The target was the bacterial ferrous iron transporter FeoA-like domain-containing protein.

Target sequence: MLFWPVCVGSSHFRIFNKKEFMIPFATQKLMSLWNLKEKEIAIICGLSENIPDRYRRRLRELGFHVDEKVLCVKRTFAGGPRLYRIGNCVYSLERDIADAIEVRKEIL

Starting nanobody binder, numbered sequentially along the chain: QVQLQESGGGLVQPGGSLRLSCAASGDVSSIFLMGWYRQSPGKQRELVATIWDTGNAKHVYSVKGRFTISRENAKNAWYLQMNSLKPEDTGVYYCHASDDFLGSSWGQGTQVTVSS

The predicted pose of the binder on its target:
């Protein structure tokens, strides 16, 4: 099986405080890795079929698996390749590649 | 590793045309995505267009309809055809390659000047 299931965001219950405020369940929005802001961390949900299958396979071989953490290290210039960290590796990804990687932001 | 060399820049009047070339050498069979970028004086480098090794291309809005990125597989070469040039297109144009290990390679750049 060469494709991943769509990620499902996690929900957290929070204890009501004395003012009886209810903290709603956190909802997680799927987004492309390209839109992850500098210094933000996200969780990989899948790889888009908009890129050739051999490159989806290559991305998985390089560590872009479902549930892996990815950090946007730096957005260097407008529209240019951005630096992302997976594990101990930092990659410079062009927009078309990063747009093909689906992520969710982790809610803490 | 791949090495990239741009050529085809020059001085042209508004409304004119230029064709930029990017020649790749080294492990060129590993390149799967090429891009053209430009840097105008006093500005940050910006994306112009990208093309996958399959031929699927995208262009940024400001150049859509005027610029065309293309690939010639037999020569390991990529091109940027620039038509209807405007003074705002002035800058240094760079090609960029992503390989199948996500390695990043940049050319040295070629100057394009659009001036009357």
């Amino acid at each position: 099986m060469l494709f991943w299931p769509v990620c499902v965001g996690s929900s957290h219950f929070r204890i009501f405080n004395k003012k009886e405020f209810m903290i709603p369940f956190a909802t997680q929005k799927l987004m492309s890795l390209w839109n992850l802001k500098e210094k933000e961390i996200a969780i990989i949900c899948g790889l888009s079929e908009n890129i050739p299958d051999r490159y989806r396979r290559r991305l998985r071989e390089l560590g872009f698996h479902v549930d892996e953490k990815v950090l946007c290290v730096k957005r260097t210039f407008a529209g240019g390749p951005r630096l992302y960290r997976i594990g101990n590796c930092v990659y410079s990804l062009e927009r078309d590649i990063a747009d093909a990687i689906e992520v969710r932001k982790e809610i803490l | 590793q791949v090495q990239l060399q741009e050529s085809g820049g020059g001085l042209v009047q508004p409304g004119g045309s230029l064709r930029l070339s990017c020649a790749a050498s080294g492990d060129v069979s590993s390149i799967f995505l090429m891009g053209w970028y430009r840097q105008s004086p006093g500005k940050q480098r910006e994306l112009v267009a990208t093309i996958w090794d399959t031929g699927n291309a995208k262009h940024v809005y400001s150049v859509k309809g005027r610029f065309t990125i293309s690939r010639e597989n037999a020569k390991n070469a990529w091109y940027l055809q620039m038509n209807s040039l405007k003074p705002e297109d002035t800058g240094v144009y760079y090609c960029h390659a992503s390989d199948d290990f996500l390695g990043s390679s940049w050319g040295q750049g070629t100057q394009v000047t659009v001036s009357s």

All structures and outcomes described here are computed predictions, and none has been checked by experiment.

The first round tested His96Tyr in the binder's CDR3, where the histidine lay against target Pro81 and Glu94 and hydrogen-bonded to the glutamate. The result was a predicted loss. The variant could not be placed reliably on the target, perhaps because the longer tyrosine did not fit the space that histidine had used.

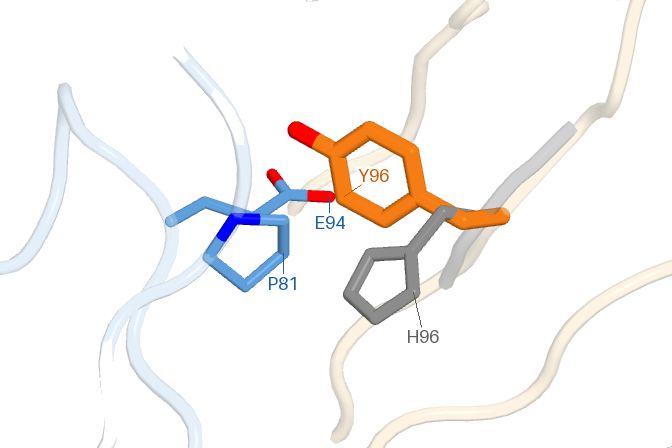
His96Tyr near target Pro81 and Glu94, with the old side chain gray, the new one orange and target residues blue. The close-ups each come from a single predicted structure, whose polar contacts are dashed; the discussion ignores those that don't recur across predictions.

Round 2 paired Phe32Leu + Asp53Ser. In CDR1, Phe32 touched target Tyr55 and Ile97; in CDR2, Asp53 formed a salt bridge with target Arg54 and a hydrogen bond to Tyr55. Predicted binding was essentially unchanged, and the starting design was retained. Leu32 reached only Tyr55, which Ser53 merely grazed, while binder Phe101 gained contact with target Arg58. The salt bridge thus appeared dispensable.

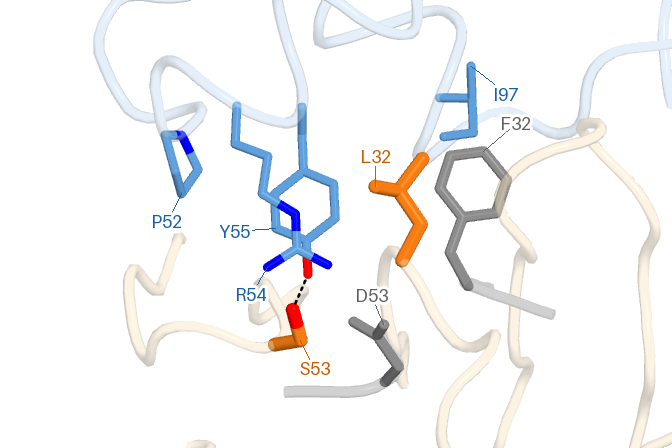
Phe32Leu + Asp53Ser beside target Pro52, Arg54, Tyr55 and Ile97.

Round 3 made Asp53Ser + Thr54Asn, again replacing the aspartate along with a CDR2 neighbor that only brushed target Pro52. This pair was predicted to stabilize the complex and became the best design so far. The binder shifted: Ser53 hydrogen-bonded to and rested against target Tyr55, and Asn54 met Pro52. Framework Tyr37 left target Phe77 and Pro81 for hydrogen bonds with Arg95 and Asp96. The benefit may have come from this reseating as much as from either side chain.

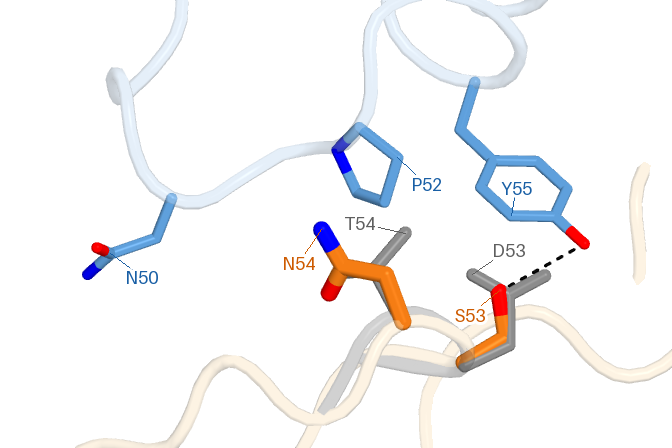
Asp53Ser + Thr54Asn with target Asn50, Pro52 and Tyr55.

In round 4, Ser53Met + Ser104Gln replaced the serine bonded to target Tyr55 and a CDR3 serine at the fringe of target Glu94. A large predicted loss followed, with no trustworthy binding arrangement. Methionine could not supply the hydroxyl's hydrogen bond and both new side chains needed more room, but their effects could not be separated.

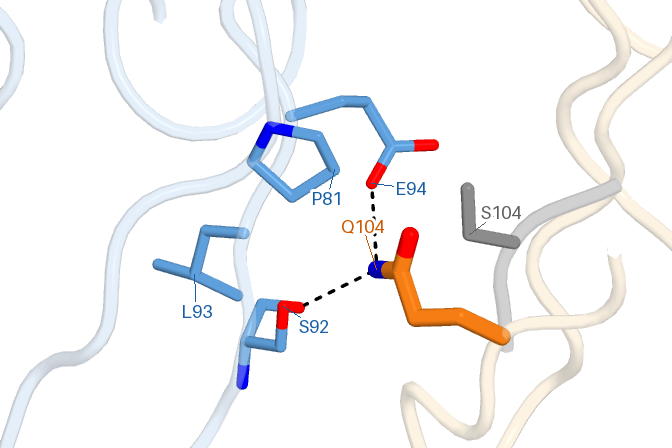
Ser104Gln near target Pro81, Ser92, Leu93 and Glu94.

Round 5 tried Asn54Ile + Ser104Asn, changing the residue against target Pro52 and the same lightly engaged CDR3 serine. The combination gave a predicted gain and was carried forward. Ile54 spread across target Pro52, Arg54 and Tyr55, and Asn104 hydrogen-bonded to the backbone of target Ser92, although two binder contacts with target Asn50 disappeared. A nonpolar side chain plausibly suited the proline and tyrosine rings, and a short amide the exposed edge of a strand; either or both could have helped.

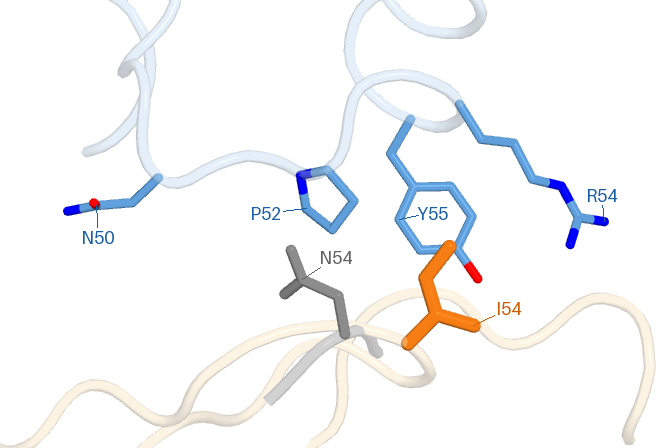
Asn54Ile among target Asn50, Pro52, Arg54 and Tyr55.

Round 6 introduced Trp52Phe + Asp100Asn. The CDR2 tryptophan covered target Ile51, Pro52 and Tyr55, while CDR3 Asp100 bonded through its backbone to target Arg58. The substitutions were predicted to destabilize the complex severely, and no dependable model of it emerged. Phenylalanine may have been too small for the patch, or removing a negative charge near the arginine may have been costly.

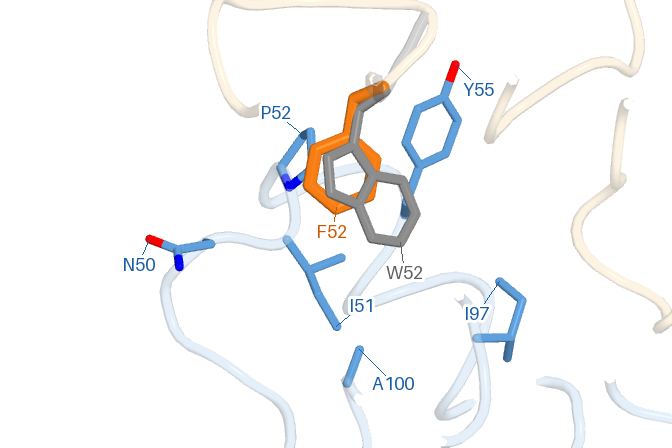
Trp52Phe with target Asn50, Ile51, Pro52, Tyr55, Ile97 and Ala100.

Ile54Val + Leu102Lys came in round 7. Ile54 spanned target Pro52, Arg54 and Tyr55, and CDR3 Leu102 sat among target Leu59, Leu62, Phe64, Tyr91 and Leu93. The predicted loss was large, leaving the binder's position uncertain. Burying a charge in so hydrophobic a pocket was the likelier cause, though the shorter valine could have contributed.

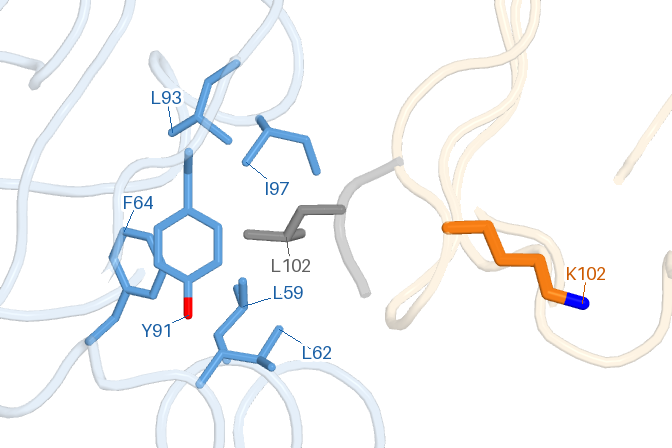
Leu102Lys amid target Leu59, Leu62, Phe64, Tyr91, Leu93 and Ile97.

Round 8 combined Leu33Tyr + Ser53Asn, at a CDR1 leucine touching target Asp96 and Ile97 and at the serine bonded to target Tyr55. Here the prediction was strong destabilization. With no credible bound structure, the cause remained unclear, although either enlarged side chain might have crowded the interface.

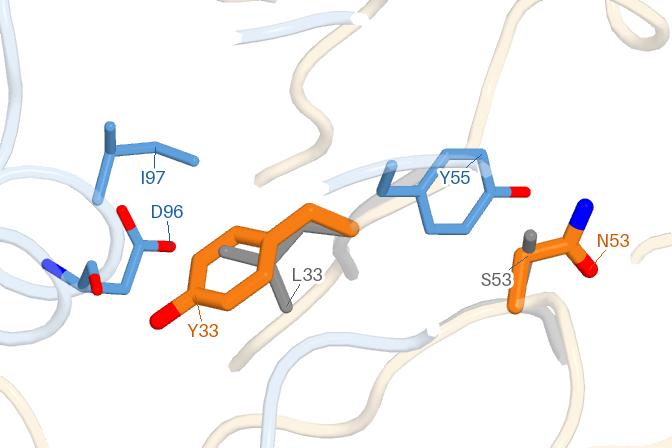
Leu33Tyr + Ser53Asn near target Tyr55, Asp96 and Ile97.

For round 9, Phe32Lys + Asn104Ser replaced the ring against target Tyr55 and Ile97 and the amide bonded to the Ser92 backbone. This produced a steep predicted loss and no convincing placement. Serine had been tolerated at 104 earlier, so suspicion fell mainly on the lysine, which would bring a positive charge to a nonpolar contact near target Arg54.

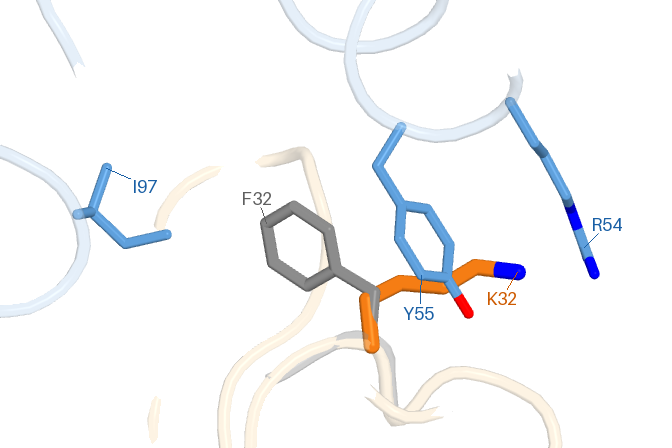
Phe32Lys beside target Arg54, Tyr55 and Ile97.

Round 10 examined Ile54Ser + Phe101Asp. The isoleucine lay over target Pro52, Arg54 and Tyr55, whereas CDR3 Phe101 only skimmed target Arg58, Leu62 and Tyr91. Together they were predicted to destabilize the complex. Asp101 formed a salt bridge with Arg58 and Ser54 bonded to Tyr55 through its backbone, but the binder moved. Framework Arg45 lost its bonds to target Ala78 and Glu94, and Tyr37 its bond to the target Asp96 backbone. The new polar contacts apparently did not repay these losses and the reduced packing at 54.

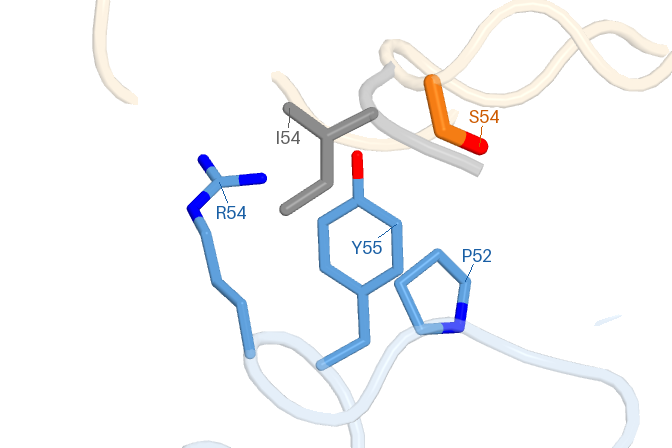
Ile54Ser with target Pro52, Arg54 and Tyr55.

Round 11 tested Ser53Asp alone, returning the starting residue to the position that hydrogen-bonded to target Tyr55. It caused a large predicted loss, and the complex could no longer be modelled with confidence. Aspartate had paired with target Arg54 in the starting design, so its suitability seemed to depend on context: the shifted binder, now carrying Ile54, may have had no place for a carboxylate there.

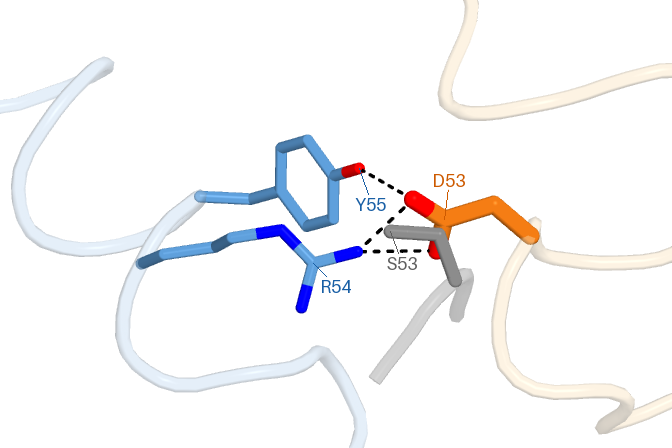
Ser53Asp near target Arg54 and Tyr55.

In round 12, Phe32Met exchanged the ring touching target Tyr55 and Ile97 for a flexible, nonpolar chain. A predicted gain made this the best design so far. Met32 kept only the Tyr55 contact, so the contacts alone did not explain the improvement; methionine may simply have settled against the tyrosine with less strain.

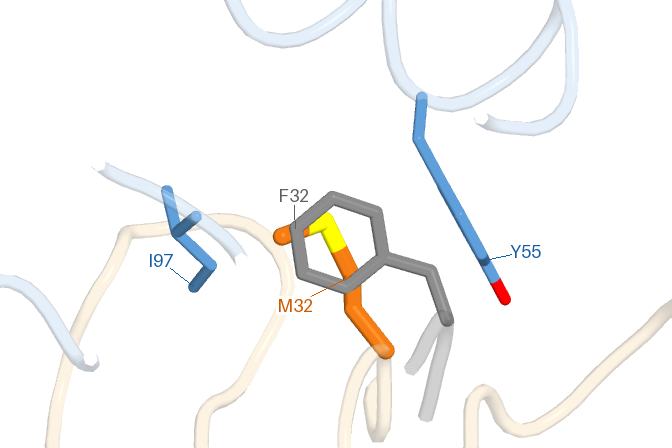
Phe32Met beside target Tyr55 and Ile97.

Round 13 placed Ser98Phe + Leu102Ile in CDR3. Ser98 lightly touched target Glu94 and Ile97, and Leu102 filled the hydrophobic pocket, now including Ile97. The pair was predicted to destabilize the complex greatly and yielded no reliable structure. Phenylalanine may have been too bulky, and isoleucine, branching closer to the backbone, may have fitted the pocket poorly.

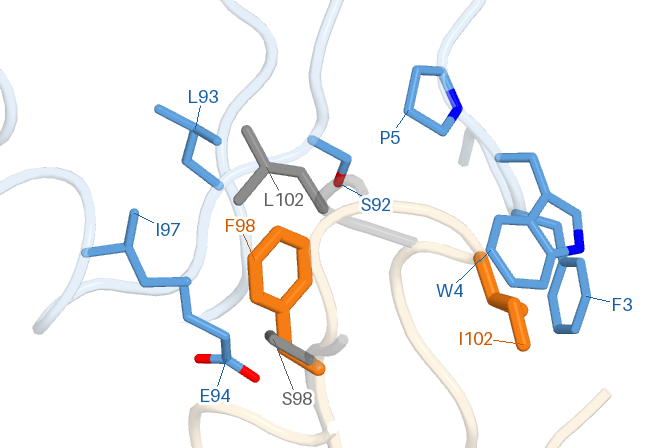
Ser98Phe + Leu102Ile with target Phe3, Trp4, Pro5, Ser92, Leu93, Glu94 and Ile97.

Round 14 changed only that serine near target Glu94 and Ile97, with Ser98Asn. The outcome was a large predicted loss, again without a well-defined complex. Since even a modest enlargement was poorly tolerated, the serine's sparse contacts probably concealed a tight space or a role in shaping the loop.

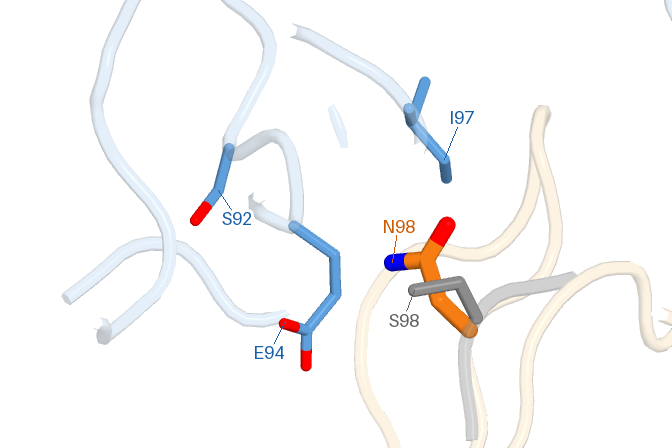
Ser98Asn near target Ser92, Glu94 and Ile97.

Round 15 brought Met32Ile + Asn104Phe. Met32 rested on target Tyr55, while Asn104 bonded to the target Ser92 backbone and, through its own backbone, to target Phe3. The variant showed a predicted loss. Ile32 still touched Tyr55, and Phe104 kept the Phe3 bond and lay against target Pro81 and Glu94, but the Ser92 bond was gone. That missing bond, or the stiffer side chain at 32, may have outweighed the added packing and new hydrogen bonds from binder Tyr37 and Ser98.

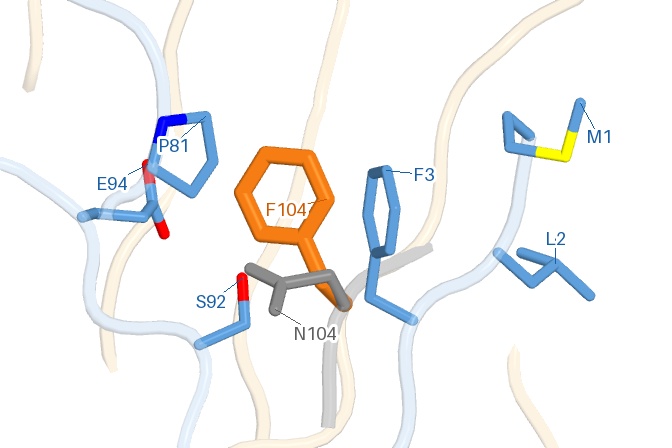
Asn104Phe among target Met1, Leu2, Phe3, Pro81, Ser92 and Glu94.

Round 16 made Phe101Asn, replacing a ring that leaned on target Arg58. The substitution was predicted to stabilize the complex and was kept. Asn101 hydrogen-bonded to Arg58, while in the framework Gln44 reached target Gly79 and Trp106 bonded to target Glu94. An amide able to accept a hydrogen bond probably suited the arginine better than the ring had.

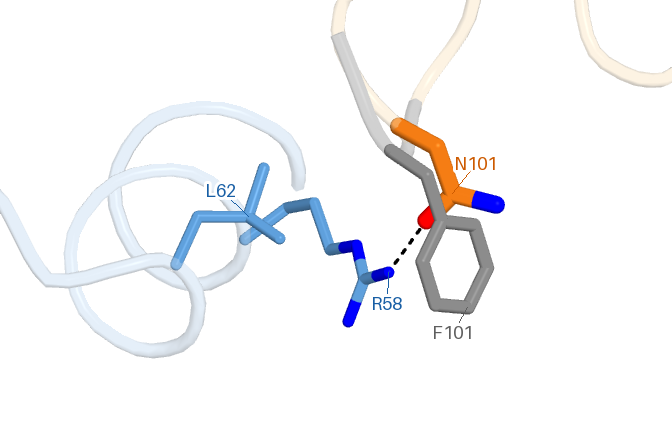
Phe101Asn with target Arg58 and Leu62.

The best design overall carried Phe32Met + Asp53Ser + Thr54Ile + Phe101Asn + Ser104Asn. It had a confidently modelled interface and a large predicted gain over the start.

Final sequence: QVQLQESGGGLVQPGGSLRLSCAASGDVSSIMLMGWYRQSPGKQRELVATIWSIGNAKHVYSVKGRFTISRENAKNAWYLQMNSLKPEDTGVYYCHASDDNLGNSWGQGTQVTVSS

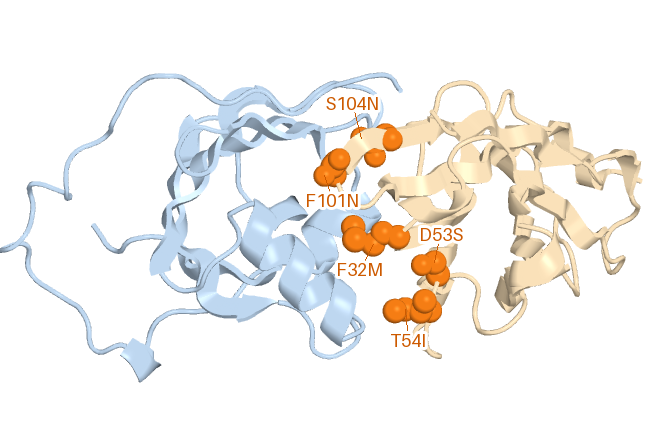
The final complex, with the target pale blue, the binder pale orange and the side chains that differ from the start as orange spheres.

The predictions favored a binder that covered two nonpolar sites. Leu102 filled the pocket of target Leu59, Leu62, Phe64, Tyr91, Leu93 and Ile97, while Trp52, Ile54 and a flexible Met32 covered the surface around target Pro52 and Tyr55. Around these sites, compact neutral polar residues were preferred: Ser53 for target Tyr55, Asn101 for Arg58 and Asn104 for the Ser92 backbone. Binder His96 and framework Tyr37, Arg45 and Trp106 supplied polar contacts to target Glu94 and Asp96.

The clearest things to avoid, each tested alone, were tyrosine at binder position 96, asparagine in place of the small Ser98, and aspartate at 53 in the later design. Paired substitutions also argued, less directly, against lysine at 32 or 102, isoleucine at 102, larger residues at 33 or 53 and smaller ones at 52 or 54. Throughout, a salt bridge or an added contact was no guarantee of better predicted binding.